Engineer: A methionine sits on a helix beside a short strand in our target, a response regulator transcription factor from Pseudomonadota. A nanobody is modelled against that surface.

The target sequence is: MKSAPEQTVFVVDDDDAVRDSIQELVESVGLQAEGYASAFAFLDSFQPWHSGCLVLDVRMAAMSGLALQERLNELGFKIPVIVLTGHGDVPMAVQAMKAGAVDFIQKPYRDQALLDSINAALVLDAAVRRSSSAAESLEHQLATLTEREREVLNQTLTGSTSKEIARELSVSPRTVEAHRQNLLRKLGIATVKELMLQLAPQVRDR

The starting nanobody, our first template, is: EVQLVESGGGLVQAGGSLRLSCVASGITSILYNMAWYRQPPGNERDWVATIGITTTVYADSVKGRFTVSRDNAKNTLYLQMNSLEPEDTATYYCWDYYNDIWGQGTLVTVSS

Here is the predicted structure of the unmutated complex.
Amino acid sequence: MKSAPEQTVFVVDDDDAVRDSIQELVESVGLQAEGYASAFAFLDSFQPWHSGCLVLDVRMAAMSGLALQERLNELGFKIPVIVLTGHGDVPMAVQAMKAGAVDFIQKPYRDQALLDSINAALVLDAAVRRSSSAAESLEHQLATLTEREREVLNQTLTGSTSKEIARELSVSPRTVEAHRQNLLRKLGIATVKELMLQLAPQVRDR
Amino acid sequence: EVQLVESGGGLVQAGGSLRLSCVASGITSILYNMAWYRQPPGNERDWVATIGITTTVYADSVKGRFTVSRDNAKNTLYLQMNSLEPEDTATYYCWDYYNDIWGQGTLVTVSS
Repeated sequence: MKSAPEQTVFVVDDDDAVRDSIQELVESVGLQAEGYASAFAFLDSFQPWHSGCLVLDVRMAAMSGLALQERLNELGFKIPVIVLTGHGDVPMAVQAMKAGAVDFIQKPYRDQALLDSINAALVLDAAVRRSSSAAESLEHQLATLTEREREVLNQTLTGSTSKEIARELSVSPRTVEAHRQNLLRKLGIATVKELMLQLAPQVRDR
Repeated sequence: EVQLVESGGGLVQAGGSLRLSCVASGITSILYNMAWYRQPPGNERDWVATIGITTTVYADSVKGRFTVSRDNAKNTLYLQMNSLEPEDTATYYCWDYYNDIWGQGTLVTVSS
């Protein structure tokens, strides 16, 4: 239930030899790879829950790698993109970087350089997906707070002490401390300092 | 949420150097595919440079004079600007592609 999704290195290149070579390299180090001969074939297969990275040739017939990248951006897919380029295609690689590619690699490439870029892209993808999942978990945790716990939370986020909160809510400081301990437990946060660091901007806006 | 804060701008004479910093804070500290842009007075923002995993790319107007680097331990992106010219006068911004977040900018003025 909590394991990261299995990652795949997606390879899109209309050159069969290059595509097969990259897939073989990726698989030789124990990673999963899927190859596609065109941007359209990739788009037909790719789903929002797929995780990993995309190794993408810039110059392809029908739909270029730059056009594919722009399409992914329009669809809101944040999969990291590594762009491959041949000689003479550097301006297109620069455009891909400006559009959000995380790296570009000129062919012919050194195997280890491509693997280093792929591994870093996979780390990036996992970190981004974990951050999104953590935000959803916090929202659910906030929904479990009682009305009193939320009142104490809101006052705590403004910097109020337990005594000040007790006065505002017409309860004892002991009662405020109990609510504070309960809300920290429900949010999985150990200290008021940590609570302030994680929540002050988010809760105040909501 | 990532927040970006630029610093290091100021007044410098032509031929001089400045180093700008962009400090990132928030939930994620991954500084892949960050960019520097600049906005000259009365003009639109221009792309300056983008840093990727293994490669950095620069606008032609700054190649050889500007260098981008990053320090992941400090969550900081740097722009080293050498051999500054009056045409480099602008407000400089850093930009995070994945979060679509801009900094507030730091003003660089290059005088003759």

Analyst: Every structure and outcome here is a computed prediction, untested by experiment. Each mutant is compared with the template, the best design so far.

Engineer: Does mutating the binder's Gly52 to Tyr, in CDR2, damage the interface?

Analyst: No, predicted binding holds. Glycine hardly reaches the target, whereas tyrosine hydrogen-bonds to the backbone of target Ala93 and Met97 and lies along Ala101 to Phe104. The pose shifts and other contacts go, perhaps cancelling that gain. The template stays.

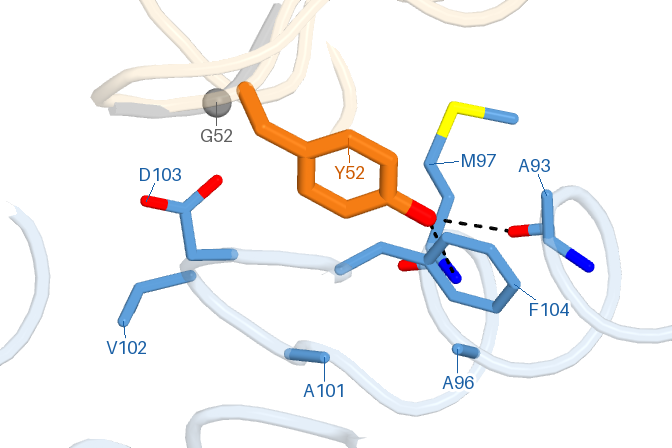
Gly52 to Tyr near target Ala93, Met97 and Phe104, with the old side chain gray, the new orange and target residues blue. Each close-up shows one of several predicted models, with close polar atoms joined by dashes; a bond that most other predictions lack is treated as absent in the text.

Engineer: How would you class Thr55 to Val, in CDR2: stronger, weaker or unchanged?

Analyst: Much stronger in the prediction, and it becomes the template. Threonine's side-chain hydrogen bonds to target Asp103 and the Phe104 backbone go. Valine keeps the backbone bond to Asp103, still touches Phe104 and adds Met97, suggesting that this greasy patch prefers a methyl to a hydroxyl.

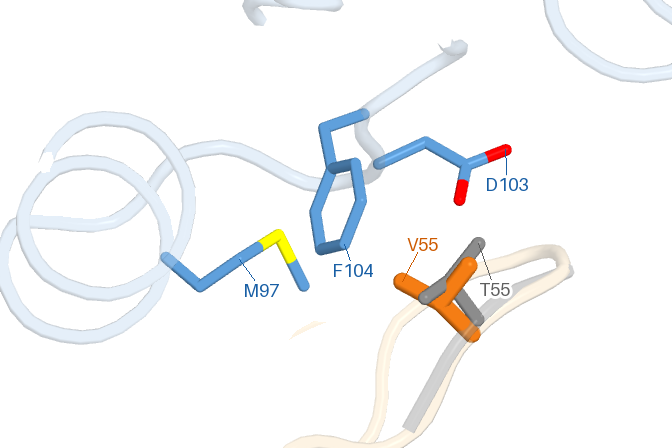
Thr55 to Val beside target Met97, Asp103 and Phe104.

Engineer: If the template acquires Val57 to Phe in CDR2 and Tyr97 to Leu in CDR3, which way does binding move?

Analyst: Sharply downward, as modelled. Phenylalanine meets the same target residues as valine: Val94, Met97 and Phe104. Leucine loses tyrosine's hydrogen bond to target Asn73 and trades Ala99 and Gly100 for Lys98. Either mutation could be responsible.

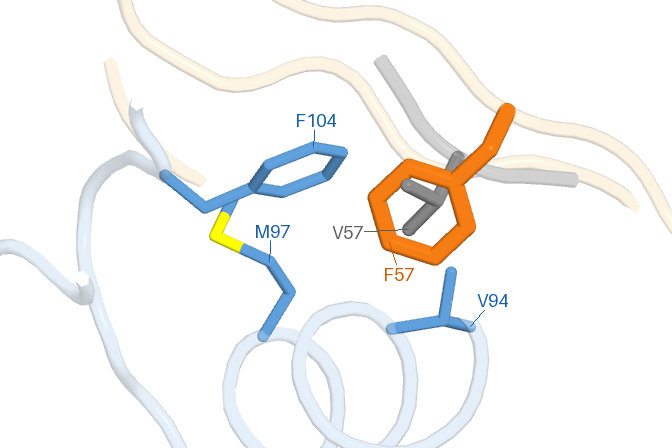
Val57 to Phe beside target Val94, Met97 and Phe104.

Engineer: Does Ser29 to Asn in CDR1, with Gly52 to Ala, enhance binding?

Analyst: No, computed binding falls steeply. Position 29 only grazes the target either way. Alanine gains contact with target Met97, while binder Val55 loses it. Since tyrosine is tolerated at 52 in the starting design, size alone is a poor explanation.

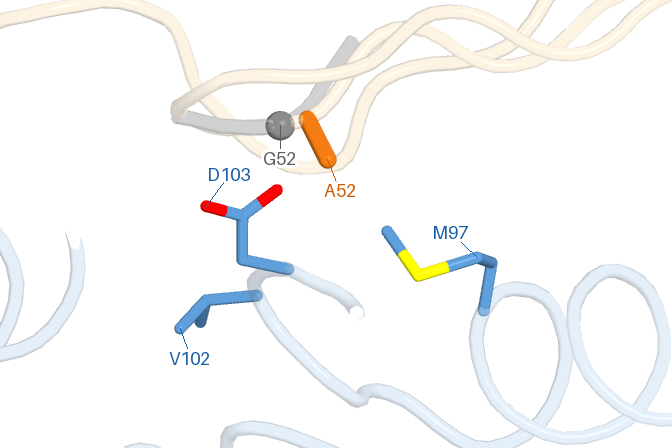
Gly52 to Ala near target Met97, Val102 and Asp103.

Engineer: Should we expect improvement from Ile53 to Leu with Val57 to Gly, both in CDR2?

Analyst: No, expect a decline. Leucine keeps the backbone pairing with target Val102 and adds a bond to Asp103, but stops packing against Asp103 and Ser117. Glycine gives up valine's hold on target Val94 and Met97, and the pose shifts. Poorer packing at either position may explain it.

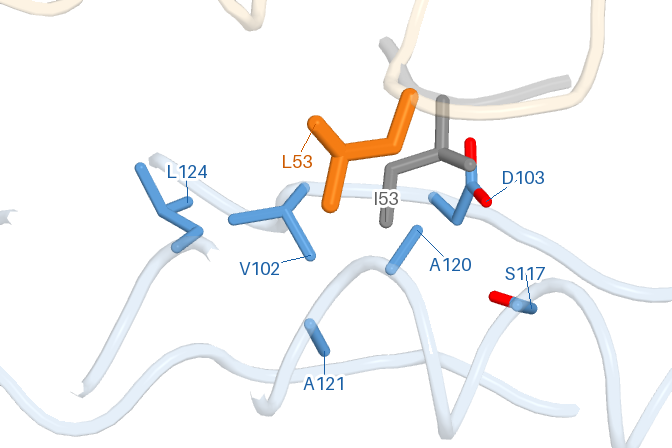
Ile53 to Leu among target Val102, Ser117, Ala120 and Ala121.

Engineer: Say we introduce Tyr98 to Phe in CDR3. Gain, loss or no real change?

Analyst: No real change is predicted, so the template stays. Both rings rest against target Lys78, Val102, Leu124 and Val128, and phenylalanine adds Pro80. The hydroxyl appears dispensable.

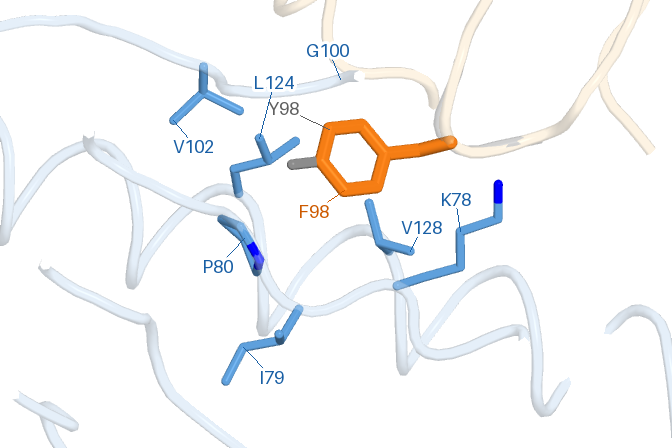
Tyr98 to Phe near target Lys78, Pro80 and Leu124, with the old binder overlaid on the new pose.

Engineer: Does Ile30 to Pro in CDR1, with Ile53 to Asn, harm the interface?

Analyst: Yes, predicted binding suffers. Proline keeps target Leu124 but loses Val128. Asparagine retains the backbone pairing but loses isoleucine's packing against target Val102, Ser117, Ala120 and Ala121. An amide plausibly suits that largely nonpolar surface poorly, though neither mutation is isolated here.

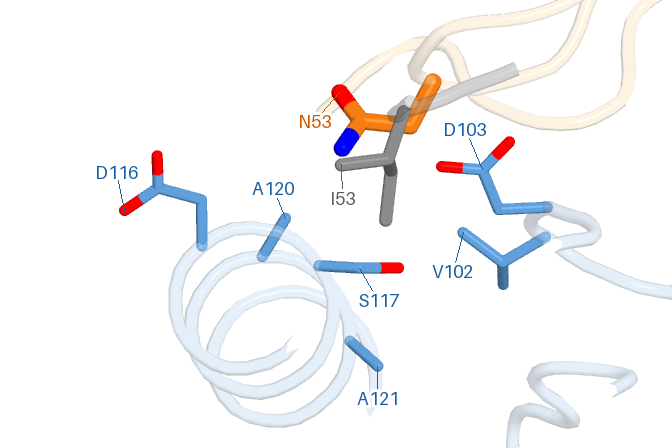
Ile53 to Asn near target Val102, Asp103 and Ala120.

Engineer: Where does Ile53 to Val with Tyr97 to Leu belong: stronger, weaker or unchanged?

Analyst: Weaker, by prediction. The shorter valine no longer reaches target Ser117 or Ala121, and leucine again cannot hydrogen-bond to target Asn73. Both losses may contribute.

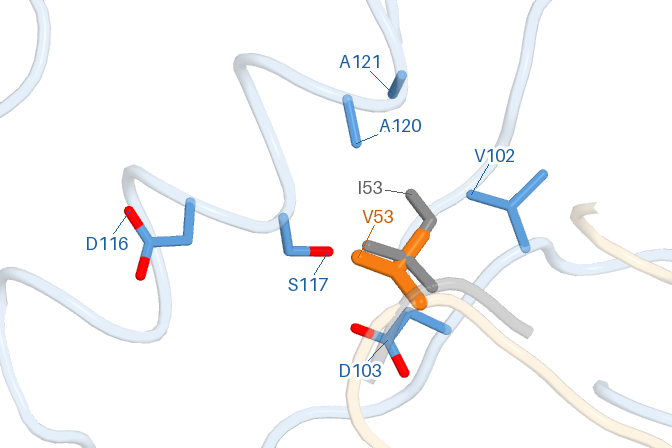
Ile53 to Val near target Val102, Ser117 and Ala121.

Engineer: With Asn33 to Asp in CDR1, where would binding go?

Analyst: Downward, in the model. Asparagine hydrogen-bonds to the backbone of target Met97, Gly100 and Ala101, while aspartate merely touches Val102. Backbone carbonyls need a donor, which probably explains why a carboxylate cannot replace the amide.

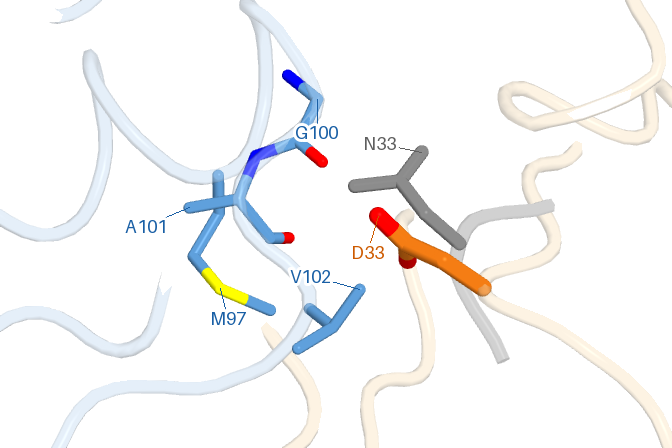
Asn33 to Asp beside target Met97, Gly100, Ala101 and Val102.

Engineer: Does combining Ile30 to Pro with Tyr98 to Phe enhance binding?

Analyst: Yes, predicted binding improves, and both enter the template. Proline keeps target Leu124 while losing Val128, and phenylalanine adds Pro80. Binder Ser29 and Tyr32 gain contacts with target Ala127 and Val102, respectively. Phenylalanine alone is neutral, so proline seems to matter in this pairing, perhaps by shaping CDR1.

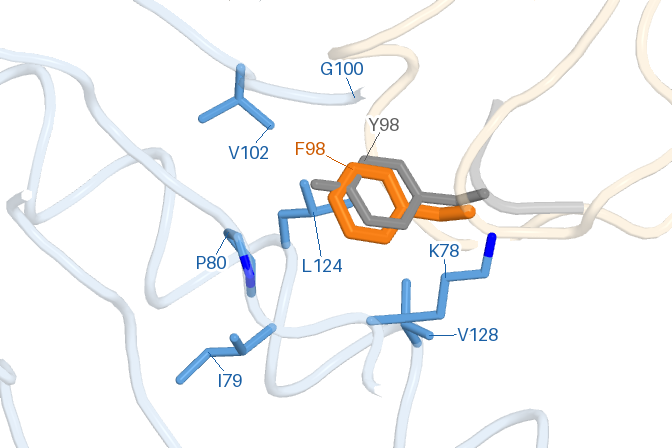
Tyr98 to Phe among target Lys78, Pro80, Leu124 and Val128.

Engineer: Should Ser29 to Glu with Val57 to Tyr improve the binder?

Analyst: No, expect a large decline. Glutamate loses serine's contact with target Ala127. Tyrosine keeps target Phe104 but loses Val94 and Met97, and binder Val55 also leaves Met97. The ring may fit badly, though glutamate could share the blame.

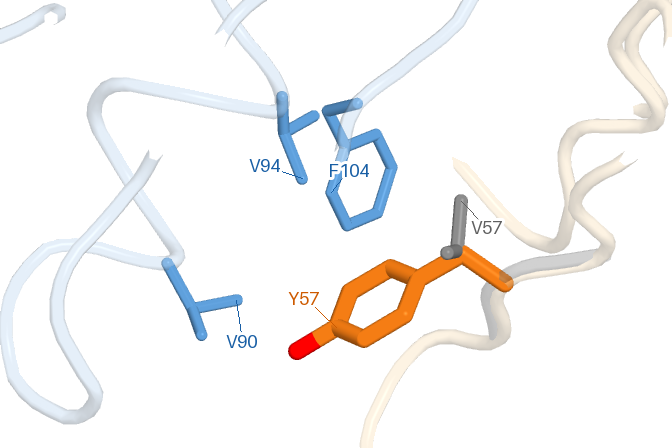
Val57 to Tyr near target Val90, Val94 and Phe104, with the old binder overlaid on the new pose.

Engineer: Suppose we make Asn33 to Gln, plus Thr54 to Ser in CDR2. Gain, loss or neither?

Analyst: A predicted gain, giving a new template. Glutamine keeps the bonds to the backbone of target Met97 and Ala101, drops the one to Gly100, and adds packing against Ala101 and Val102. Serine preserves threonine's hydrogen bonds to target Asp103 with less packing. The longer amide may fit better, but the credit cannot be divided.

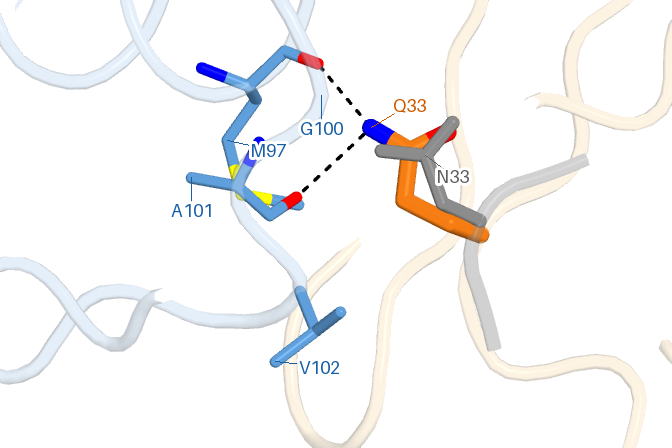
Asn33 to Gln beside target Met97, Gly100, Ala101 and Val102.

Engineer: Is Thr50 to Val in CDR2, with Ile53 to Val, damaging?

Analyst: Yes, predicted binding suffers badly. In the template, threonine touches target Met97, and isoleucine spans target Val102 to the helix at Ala120 and Ala121. The mutant cannot be placed reliably, so no new contacts explain the drop.

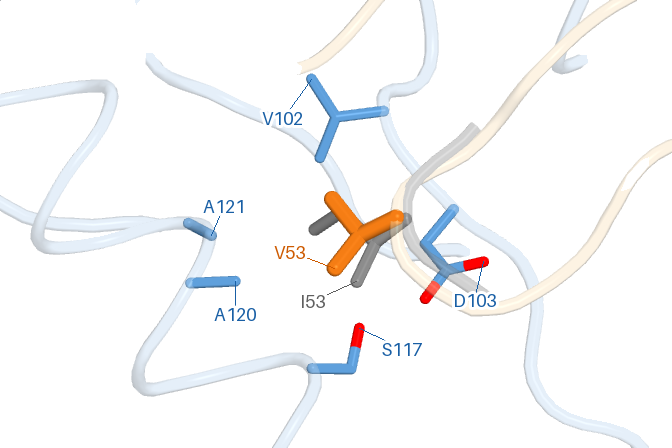
Ile53 to Val with target Val102, Ala120 and Ala121.

Engineer: Stronger, weaker or unchanged for Ile53 to Tyr with Phe98 to Lys?

Analyst: Far weaker, as computed, and its position on the target is uncertain. Tyrosine might crowd isoleucine's niche, and lysine would replace a well-packed ring with positive charge near target Lys78, but both ideas are conjecture.

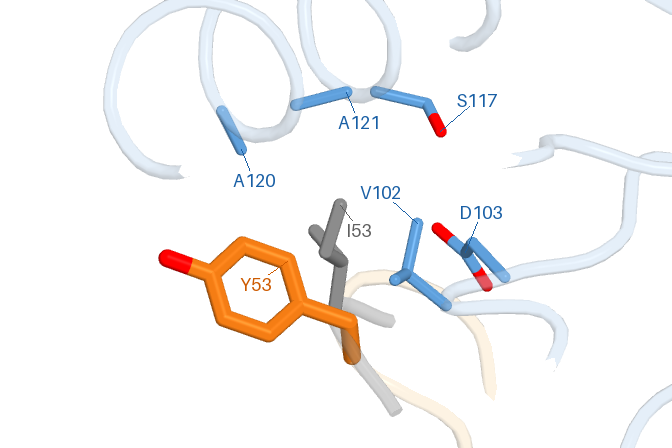
Ile53 to Tyr with target Val102, Asp103 and Ala120.

Engineer: If the template takes Val55 to Phe and Tyr97 to Ala, how does binding move?

Analyst: Far downward, by prediction. Phenylalanine keeps target Phe104 but loses Met97. Alanine makes no lasting contact, whereas tyrosine bonds to target Asn73 and Lys78 and touches Gly100. Either loss could matter.

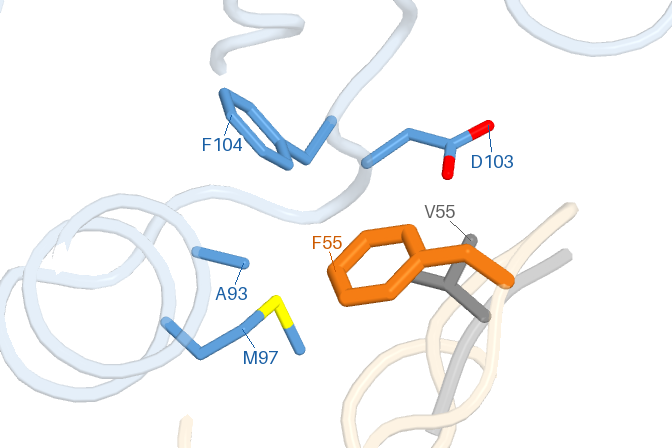
Val55 to Phe near target Met97, Asp103 and Phe104.

Engineer: Which design comes out best?

Analyst: The one carrying Ile30 to Pro, Asn33 to Gln, Thr54 to Ser, Thr55 to Val and Tyr98 to Phe. It is predicted to bind far better than the start, with a confidently modelled interface.

Its sequence is: EVQLVESGGGLVQAGGSLRLSCVASGITSPLYQMAWYRQPPGNERDWVATIGISVTVYADSVKGRFTVSRDNAKNTLYLQMNSLEPEDTATYYCWDYFNDIWGQGTLVTVSS

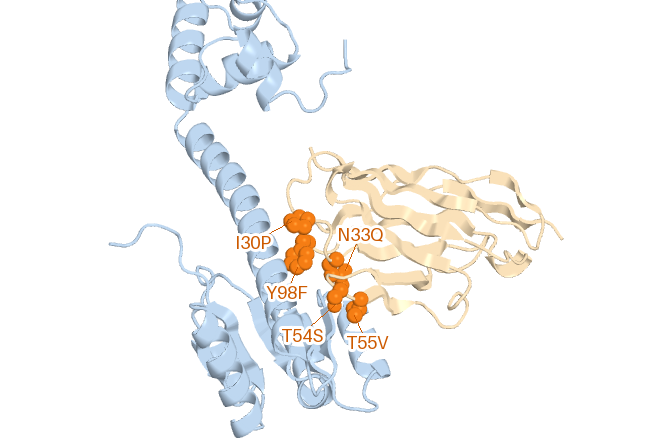
The final complex, with the target pale blue, the binder pale orange and the mutated side chains as orange spheres.

Engineer: What does this target want from a binder?

Analyst: The predictions favor compact nonpolar side chains in CDR2. Valine at 55, against target Met97 and Phe104, is the clearest single gain. Ile53 and Val57 look worth keeping, although their replacements all come paired with other mutations, and a small hydroxyl residue at 54 serves target Asp103.

They also favor an amide at binder position 33 for the target backbone, tyrosine at 97 for target Asn73, and Pro30 with Phe98 against target Leu124. They argue against aspartate at 33 and, less certainly, against aromatic rings at 53, 55 or 57, a polar residue at 53 and lysine at 98.